Designing a minibinder against a NusA-like transcription termination factor

A tyrosine sits in a loop near the N terminus of the target, a NusA-like transcription termination signal-binding factor from the DPANN group. Beyond it runs a helix bearing both hydrophobic and charged side chains. The binder is a 63-residue miniprotein with two main helices joined by a loop.

Target sequence: MTTLKYDLEVLGYMNYFKRVTKLNPKDCFTAGESIVFFAPEGKAGLAIGKNGQNVALLQDKLKKNIKVMEFGDDAEKLIANYVFPLKPASISISERSGKRIIEIKFNYPRERRSLLANTQTKLKQLKTIVNRYHPEIADLRVLQ

Starting binder: MKEIPLKTDPYFTEEELDKEVDKIMEGVNKQFPELPPYTEEDEADNREIIRDYIIRYYKRIIN

Structure prediction before any mutation:
């Protein structure tokens, strides 16, 4: 029988998140020097805490950069939650060469530039998140 | 894709799942030795977090 393998580190992070925030995380994973925590819908602000105190404590104790966002059941909601407070004009799925692509459009160029800033660090992280839950999505693109 | 209710999940019997959760709780409890021991309420919550993680992880490798 194949042994089921777990990331014990990630499970420890999830339990420590609970101790700090008093919320059960929906999921957690590491991305480089960052940990992404998924709070229950509507609870990201509570998880972050007043003046970011919970995130600051998590960052201090876990020695990683902390991202807290709300979980979303589908790719569109997940993307909308990630980019908050930016508000996309549209999030759509298209097919290109037989592959499913998500296309994100913003109403204003400054919003698009915000997502693409700093050598696309945010877009790269978003692609990782979408791939984790929706591996059928081949790519994410931000339209003009 | 819709989620299957946990009680009808064919991947583990409830007993098998509880045993796996116990093993993982032991490892997690050792990760942050500087913190005080978990209360009974904390342990119950932690068990539920770990149980849900195992079920989702198993669904990912099956699908």
């Amino acid at each position: 029988m194949t042994t089921l393998k777990y990331d014990l580190e990630v499970l420890g992070y999830m339990n420590y998140f609970k101790r700090v925030t008093k919320l059960n995380p929906k999921d957690c994973f590491t991305a480089g020097e960052s940990i992404v925590f998924f709070a229950p819908e509507g609870k990201a602000g509570l998880a972050i805490g007043k003046n970011g105190q919970n995130v600051a404590l998590l960052q201090d104790k876990l020695k990683k950069n902390i991202k807290v966002m709300e979980f979303g059941d589908d790719a569109e909601k997940l993307i909308a939650n990630y980019v908050f407070p930016l508000k996309p004009a549209s999030i759509s799925i298209s097919e290109r060469s037989g592959k499913r692509i998500i296309e994100i459009k913003f109403n204003y160029p400054r919003e698009r530039r915000s997502l693409l800033a700093n050598t696309q660090t945010k877009l790269k992280q978003l692609k990782t998140i979408v791939n984790r839950y929706h591996p059928e999505i081949a790519d994410l693109r931000v339209l003009q | 894709m819709k989620e299957i209710p946990l009680k009808t999940d064919p991947y583990f019997t409830e007993e098998e799942l509880d045993k796996e959760v116990d093993k993982i709780m032991e490892g997690v409890n050792k990760q942050f030795p500087e913190l005080p021991p978990y209360t009974e309420e904390d342990e119950a919550d932690n068990r539920e977090i770990i149980r849900d993680y195992i079920i989702r992880y198993y669904k990912r490798i099956i699908n």

Every structure and outcome described here is computed, and none is measured. Each mutant carries one or more replacements in the binder and is compared with the parent sequence, the best design up to that point.

1. V28H in the first helix, Y38W in the connecting loop and D45Q in the second helix together come out behind in the prediction. Neither this mutant nor the starting binder has a reliably modelled position on the target, so contacts cannot explain the difference. The starting binder remains the parent sequence.

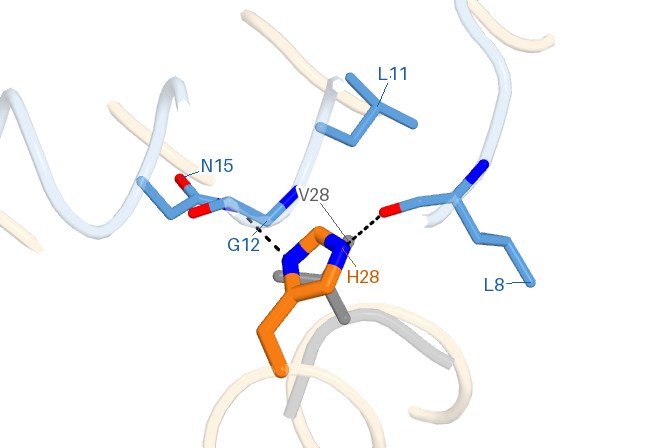
Binder replacement V28H near target L8, L11, G12 and N15, with the old side chain in gray, the new one in orange and target residues in blue. In every panel, a dashed line is a polar contact in that particular model; the text goes by what most predictions agree on, which may be fewer bonds.

2. E3S, in the binder's N-terminal loop, is expected to help. The binder now settles into a defined position, with S3 resting against target K5. Serine is smaller than glutamate and uncharged, but with no dependable earlier structure to compare, the reason for the gain is unclear. This mutant becomes the parent sequence.

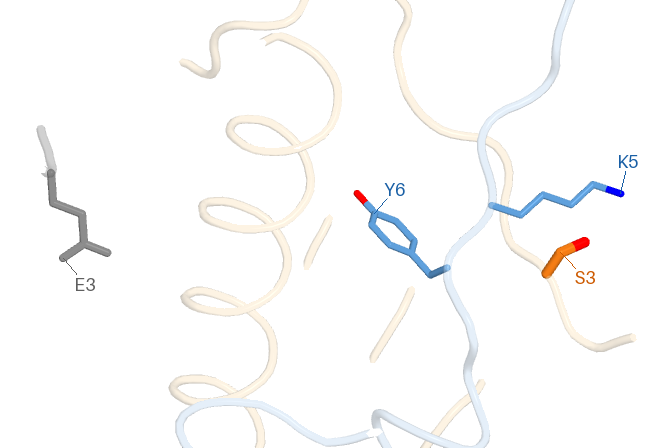
E3S beside target K5 and Y6, with the old binder laid onto the new pose.

3. I49S and R56E, both in the second helix, are expected to hurt. In the parent sequence, I49 lies against target M14, K18 and P25, and R56 hydrogen-bonds to the backbone of target K26. The mutant has no dependable placement. Serine offers little hydrophobic surface and glutamate cannot stand in for arginine as a hydrogen-bond donor, so either replacement could be responsible.

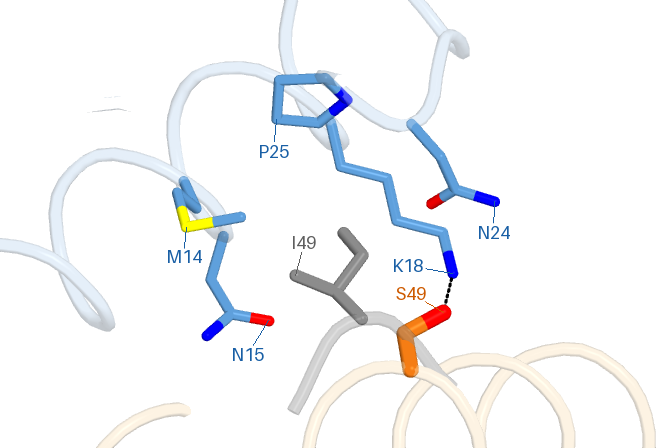
I49S with target M14, N15, K18, N24 and P25.

4. Combining I4V in the N-terminal loop with L35S in the connecting loop puts the mutant behind in the prediction. Binder I4 contacts target Y6 and L8, and L35 leans on target Y16, but the mutant no longer docks convincingly. Both replacements remove nonpolar surface, a plausible cost that cannot be divided between them.

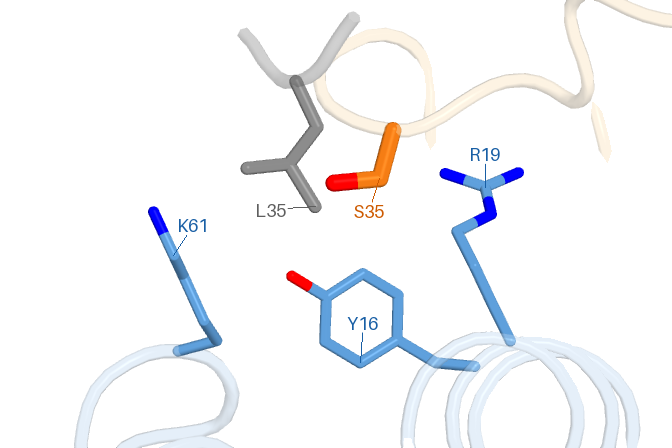
L35S near target Y16, R19 and K61.

5. K2R leaves the prediction essentially unchanged. Near the binder's N terminus, lysine only grazes target Y6 and L8, and arginine only grazes target K5. Binder Y53 gains contact with target Y6, while R60 loses its salt bridge to target D27. Exchanging two positive residues at the fringe appears to matter little, and K2 stays.

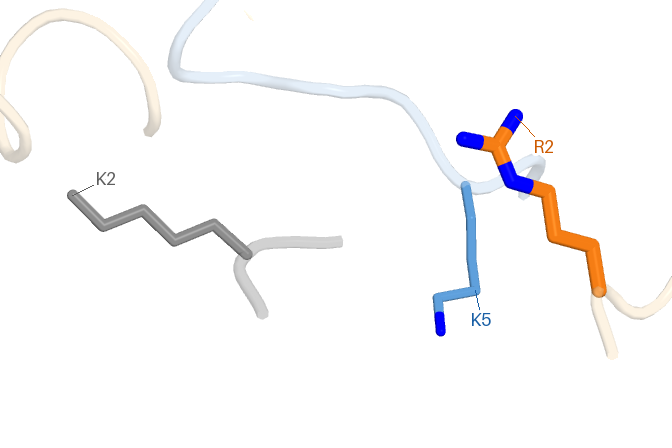
K2R beside target K5, with the old binder laid onto the new pose.

6. K7T, Q31R and D42E together come out far ahead in the prediction. Loop position 7 has no lasting contact with the target before or after. In the first helix, R31 keeps glutamine's contact with target L8 and adds a salt bridge to target E9. In the second, E42 keeps aspartate's salt bridge to target R19 and, being one methylene longer, also lies against that side chain. Binder F32 and Y53 gain contacts with target E9 and Y6, respectively, while those with target P25, K26 and D27 are lost. Better charge pairing is a likely contributor, though this mutant isolates no single replacement. All three enter the parent sequence.

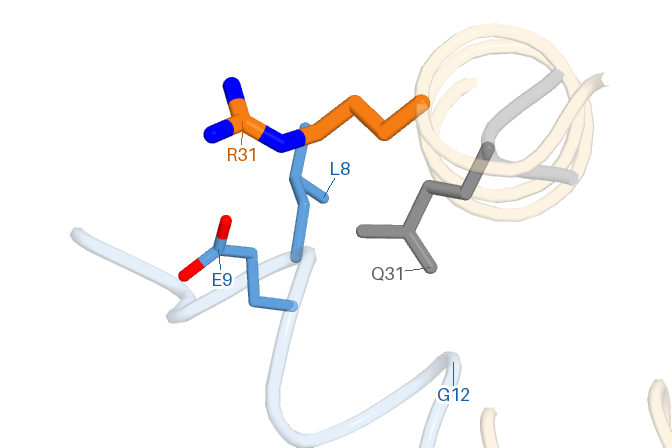
Q31R with target L8, E9 and G12.

7. The combination of I24L, F32T and I50Y is expected to hurt greatly. In the first helix, L24 adds target L11 to its existing contact with target Y6. In the second, I50 merely brushes target L11 and N15, whereas Y50 presses on both and hydrogen-bonds to N15. In the loop, however, T32 gives up the contacts that phenylalanine makes with target E9, G12 and Y13. Glycine leaves room on a helix surface for a broad ring, so losing F32 may outweigh the gains, although the other replacements could also contribute.

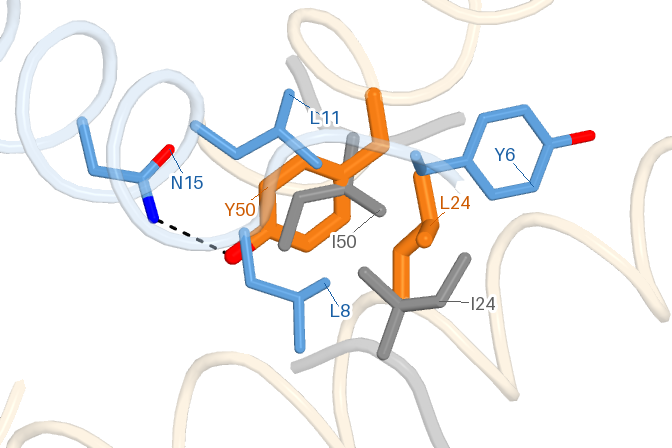
I24L and I50Y with target Y6, L8, L11 and N15.

8. With L35F and E42D, the mutant falls behind in the prediction. F35 keeps the contact with target Y16, reaches target K61 and forms a backbone hydrogen bond to target R19. The shorter D42 scarcely reaches R19, and the salt bridge disappears. Binder P37 and Y38 lose their contacts with that arginine too, suggesting that the arrangement around it has loosened.

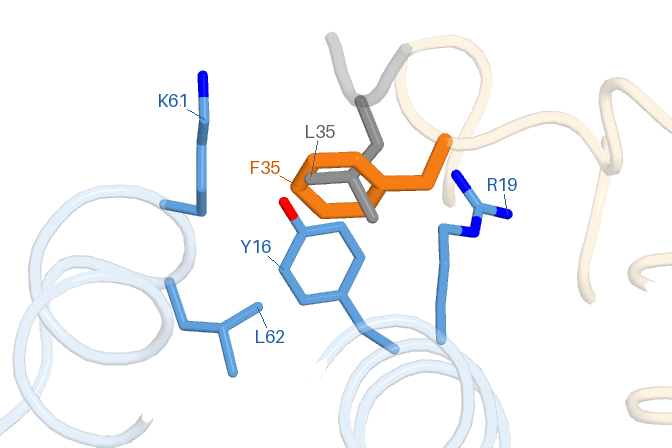
L35F with target Y16, R19, K61 and L62.

9. L35F alone comes out level in the prediction. The ring touches target G12, Y16 and L62, and its backbone hydrogen-bonds to target R19, while binder P36 loses its own bond to R19 and R31 leaves target L8. The parent sequence keeps leucine. Since phenylalanine is tolerated, the setback in mutant 8 points to E42D: the length of the acidic side chain appears to matter as well as its charge.

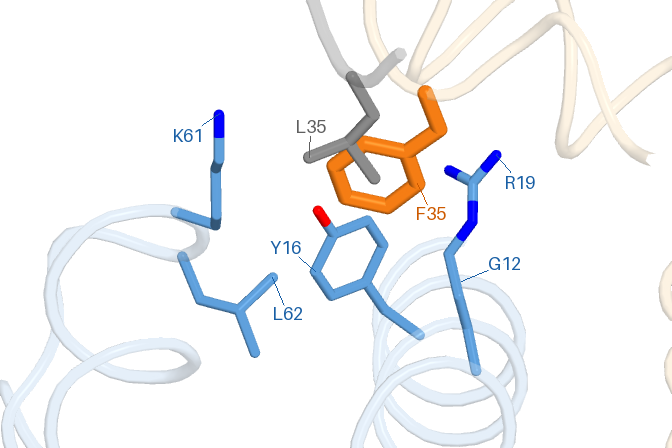
L35F with target G12, Y16, R19, K61 and L62.

10. Y38F and N46Q are expected to hurt severely. In the parent sequence, loop residue Y38 hydrogen-bonds to the backbone of target Y16 and rests on target R19, while N46 in the second helix meets target N15. The mutant has no trustworthy bound position. Phenylalanine lacks the hydroxyl available for hydrogen bonding, and glutamine may be too long for its space. Either could account for the result.

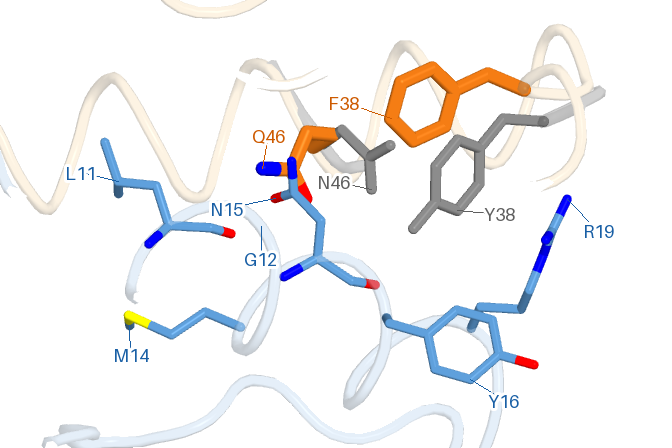
Y38F and N46Q near target N15, Y16 and R19, with the mutant laid onto the earlier design's pose.

11. Y57G, Y58H and I61V, toward the end of the second helix, make no appreciable difference to the prediction. Y57 contacts target L4, K5 and Y6 and hydrogen-bonds to the K5 backbone, while Y58 touches target L4. Neither G57 nor H58 maintains a contact. The binder shifts, and V61 meets target Y6, where isoleucine only skims target L4. This rearrangement may compensate for the missing tyrosines. The parent sequence is retained.

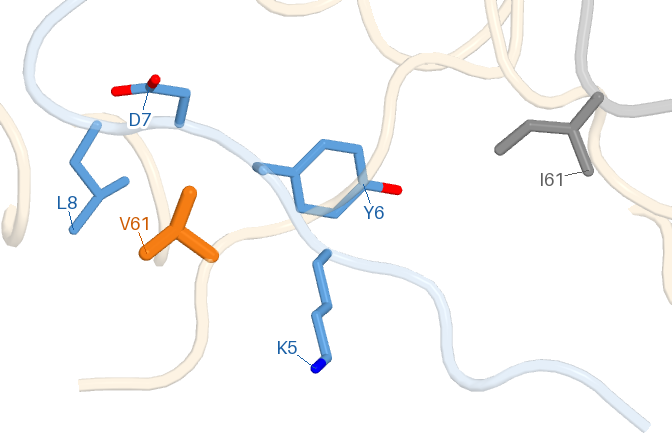
I61V near target K5, Y6, D7 and L8, with the old binder laid onto the new pose.

12. I50E comes out far behind in the prediction. Isoleucine makes only glancing contact with target L11 and N15, yet with glutamate the binder has no reliable placement. A charge in this partly hydrophobic setting is probably costly to shield from water, and it may also disturb packing between the binder's helices. A residue with little direct contact can still be sensitive to replacement.

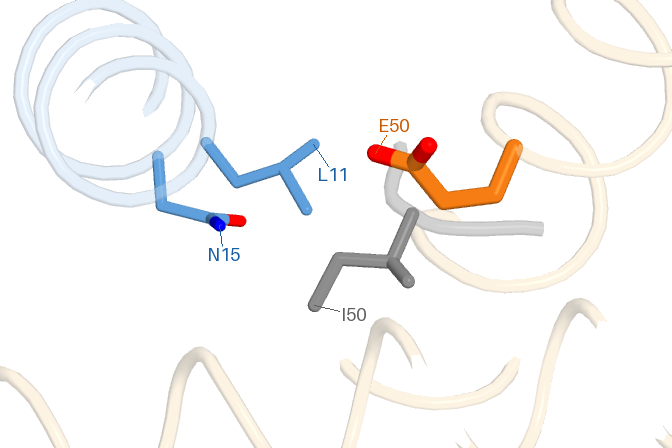
I50E near target L11 and N15.

13. Introducing L35R and N46Y is expected to hurt badly. L35 lies on target Y16 and N46 on target N15, but the mutant cannot be placed with any certainty. Arginine brings positive charge near target R19 and K61, and tyrosine is much bulkier than asparagine. Repulsion and crowding are both possible, and the mutant does not distinguish them.

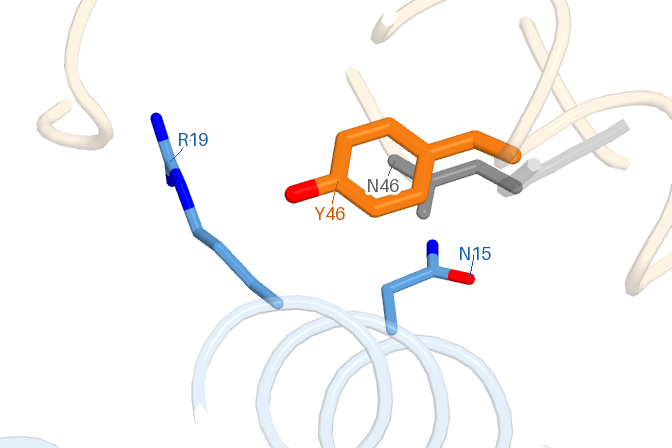
N46Y near target N15 and R19.

14. P36L, in the connecting loop, is neutral in the prediction. Proline's backbone hydrogen-bonds to target R19, whereas leucine makes no persistent contact. Neighboring L35 takes over a backbone bond to R19 and also touches target K61. The loop seems able to satisfy the arginine in more than one way. P36 stays in the parent sequence.

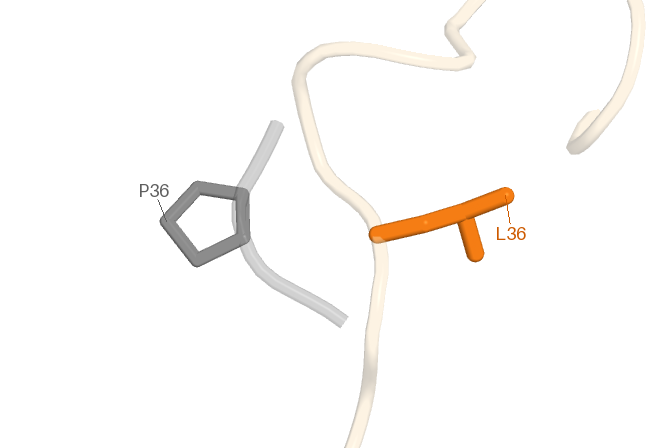
P36L, with the old binder laid onto the new pose and no target residue close enough to be drawn.

15. R31Q, N46F and Y58F together trail the parent sequence in the prediction. Q31 touches target G12 but loses the contact with target L8 and the salt bridge to target E9. F46 spreads from target N15 onto M14 and K18, while F58 leaves target L4. The binder shifts, drawing V28 away from target L8 and L11 and toward N15. The lost charge pair and displaced hydrophobic contacts may both contribute.

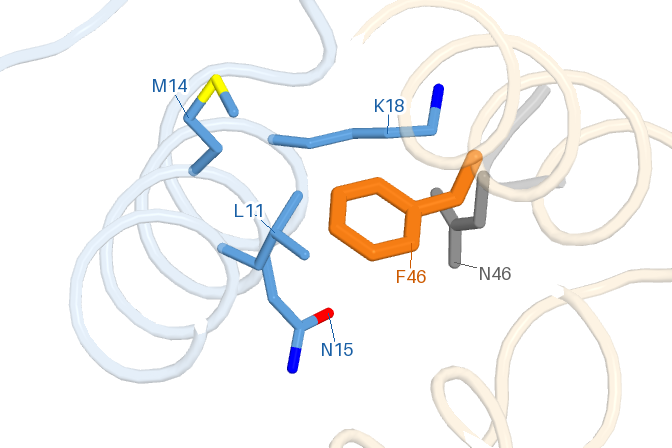
N46F with target L11, M14, N15 and K18, with the old binder laid onto the new pose.

16. D9P and G27A come out ahead in the prediction. Loop position 9 has no sustained target contact as either residue. In the first helix, G27 hardly meets target L8, whereas the methyl group of A27 sits against it. Binder Y53 gains a hydrogen bond to the backbone of target D7, and R56 a salt bridge to target D27. Alanine may fill a small gap and steady the helix, and proline may stiffen the loop, but their effects are not separated. Both are carried forward.

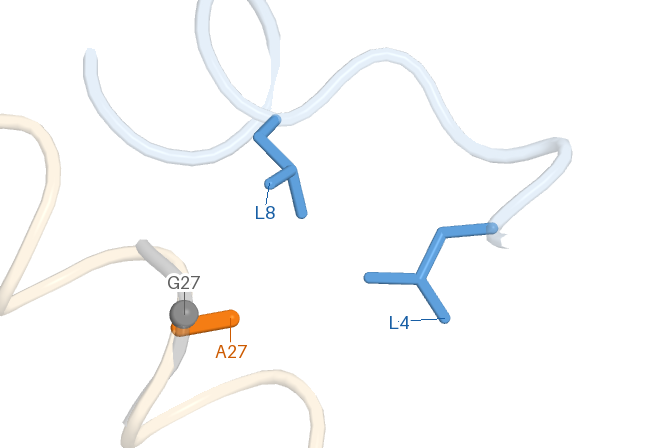
G27A with target L4 and L8.

The best design overall is mutant 16, which carries E3S, K7T, D9P, G27A, Q31R and D42E. It comes out far ahead of the starting binder in the prediction and has a confidently modelled interface.

Final binder: MKSIPLTTPPYFTEEELDKEVDKIMEAVNKRFPELPPYTEEEEADNREIIRDYIIRYYKRIIN

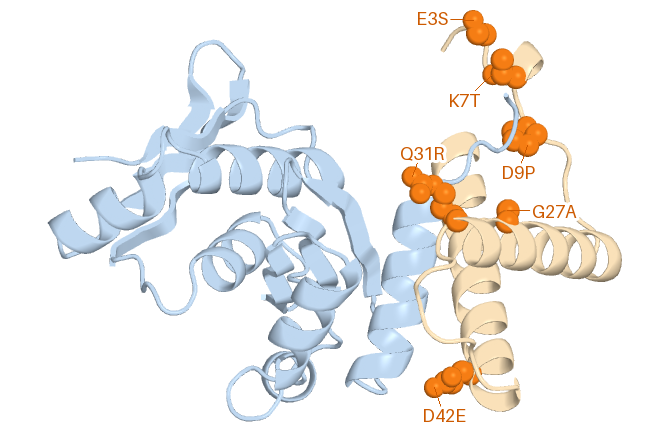
The whole final complex, with the target in pale blue, the binder in pale orange and side chains that differ from the start as orange spheres.

The predictions favor a binder that covers a hydrophobic strip and pairs with the charges around it. Target Y6, L8 and L11 are met by binder I24, A27, V28, Y53 and I54, with E20 and Y58 hydrogen-bonding to Y6. Along the target helix, the favored design has an aromatic ring at binder position 32 over G12 and Y13, leucine at 35 against Y16 (phenylalanine does as well), and isoleucine at 49 against M14 and K18. Binder R31 pairs with target E9, and R56 with target D27. At target R19, the predictions prefer glutamate to aspartate at binder position 42, accompanied by Y38 and backbone hydrogen bonds from the loop.

The clearest thing to avoid is an acidic residue in place of binder I50. Mutants that put polar residues at 32, 35 or 49, enlarge N46 or replace Y38 also fall behind in the prediction, though always with other replacements present. Binder positions 2, 36, 57, 58 and 61 appear more forgiving.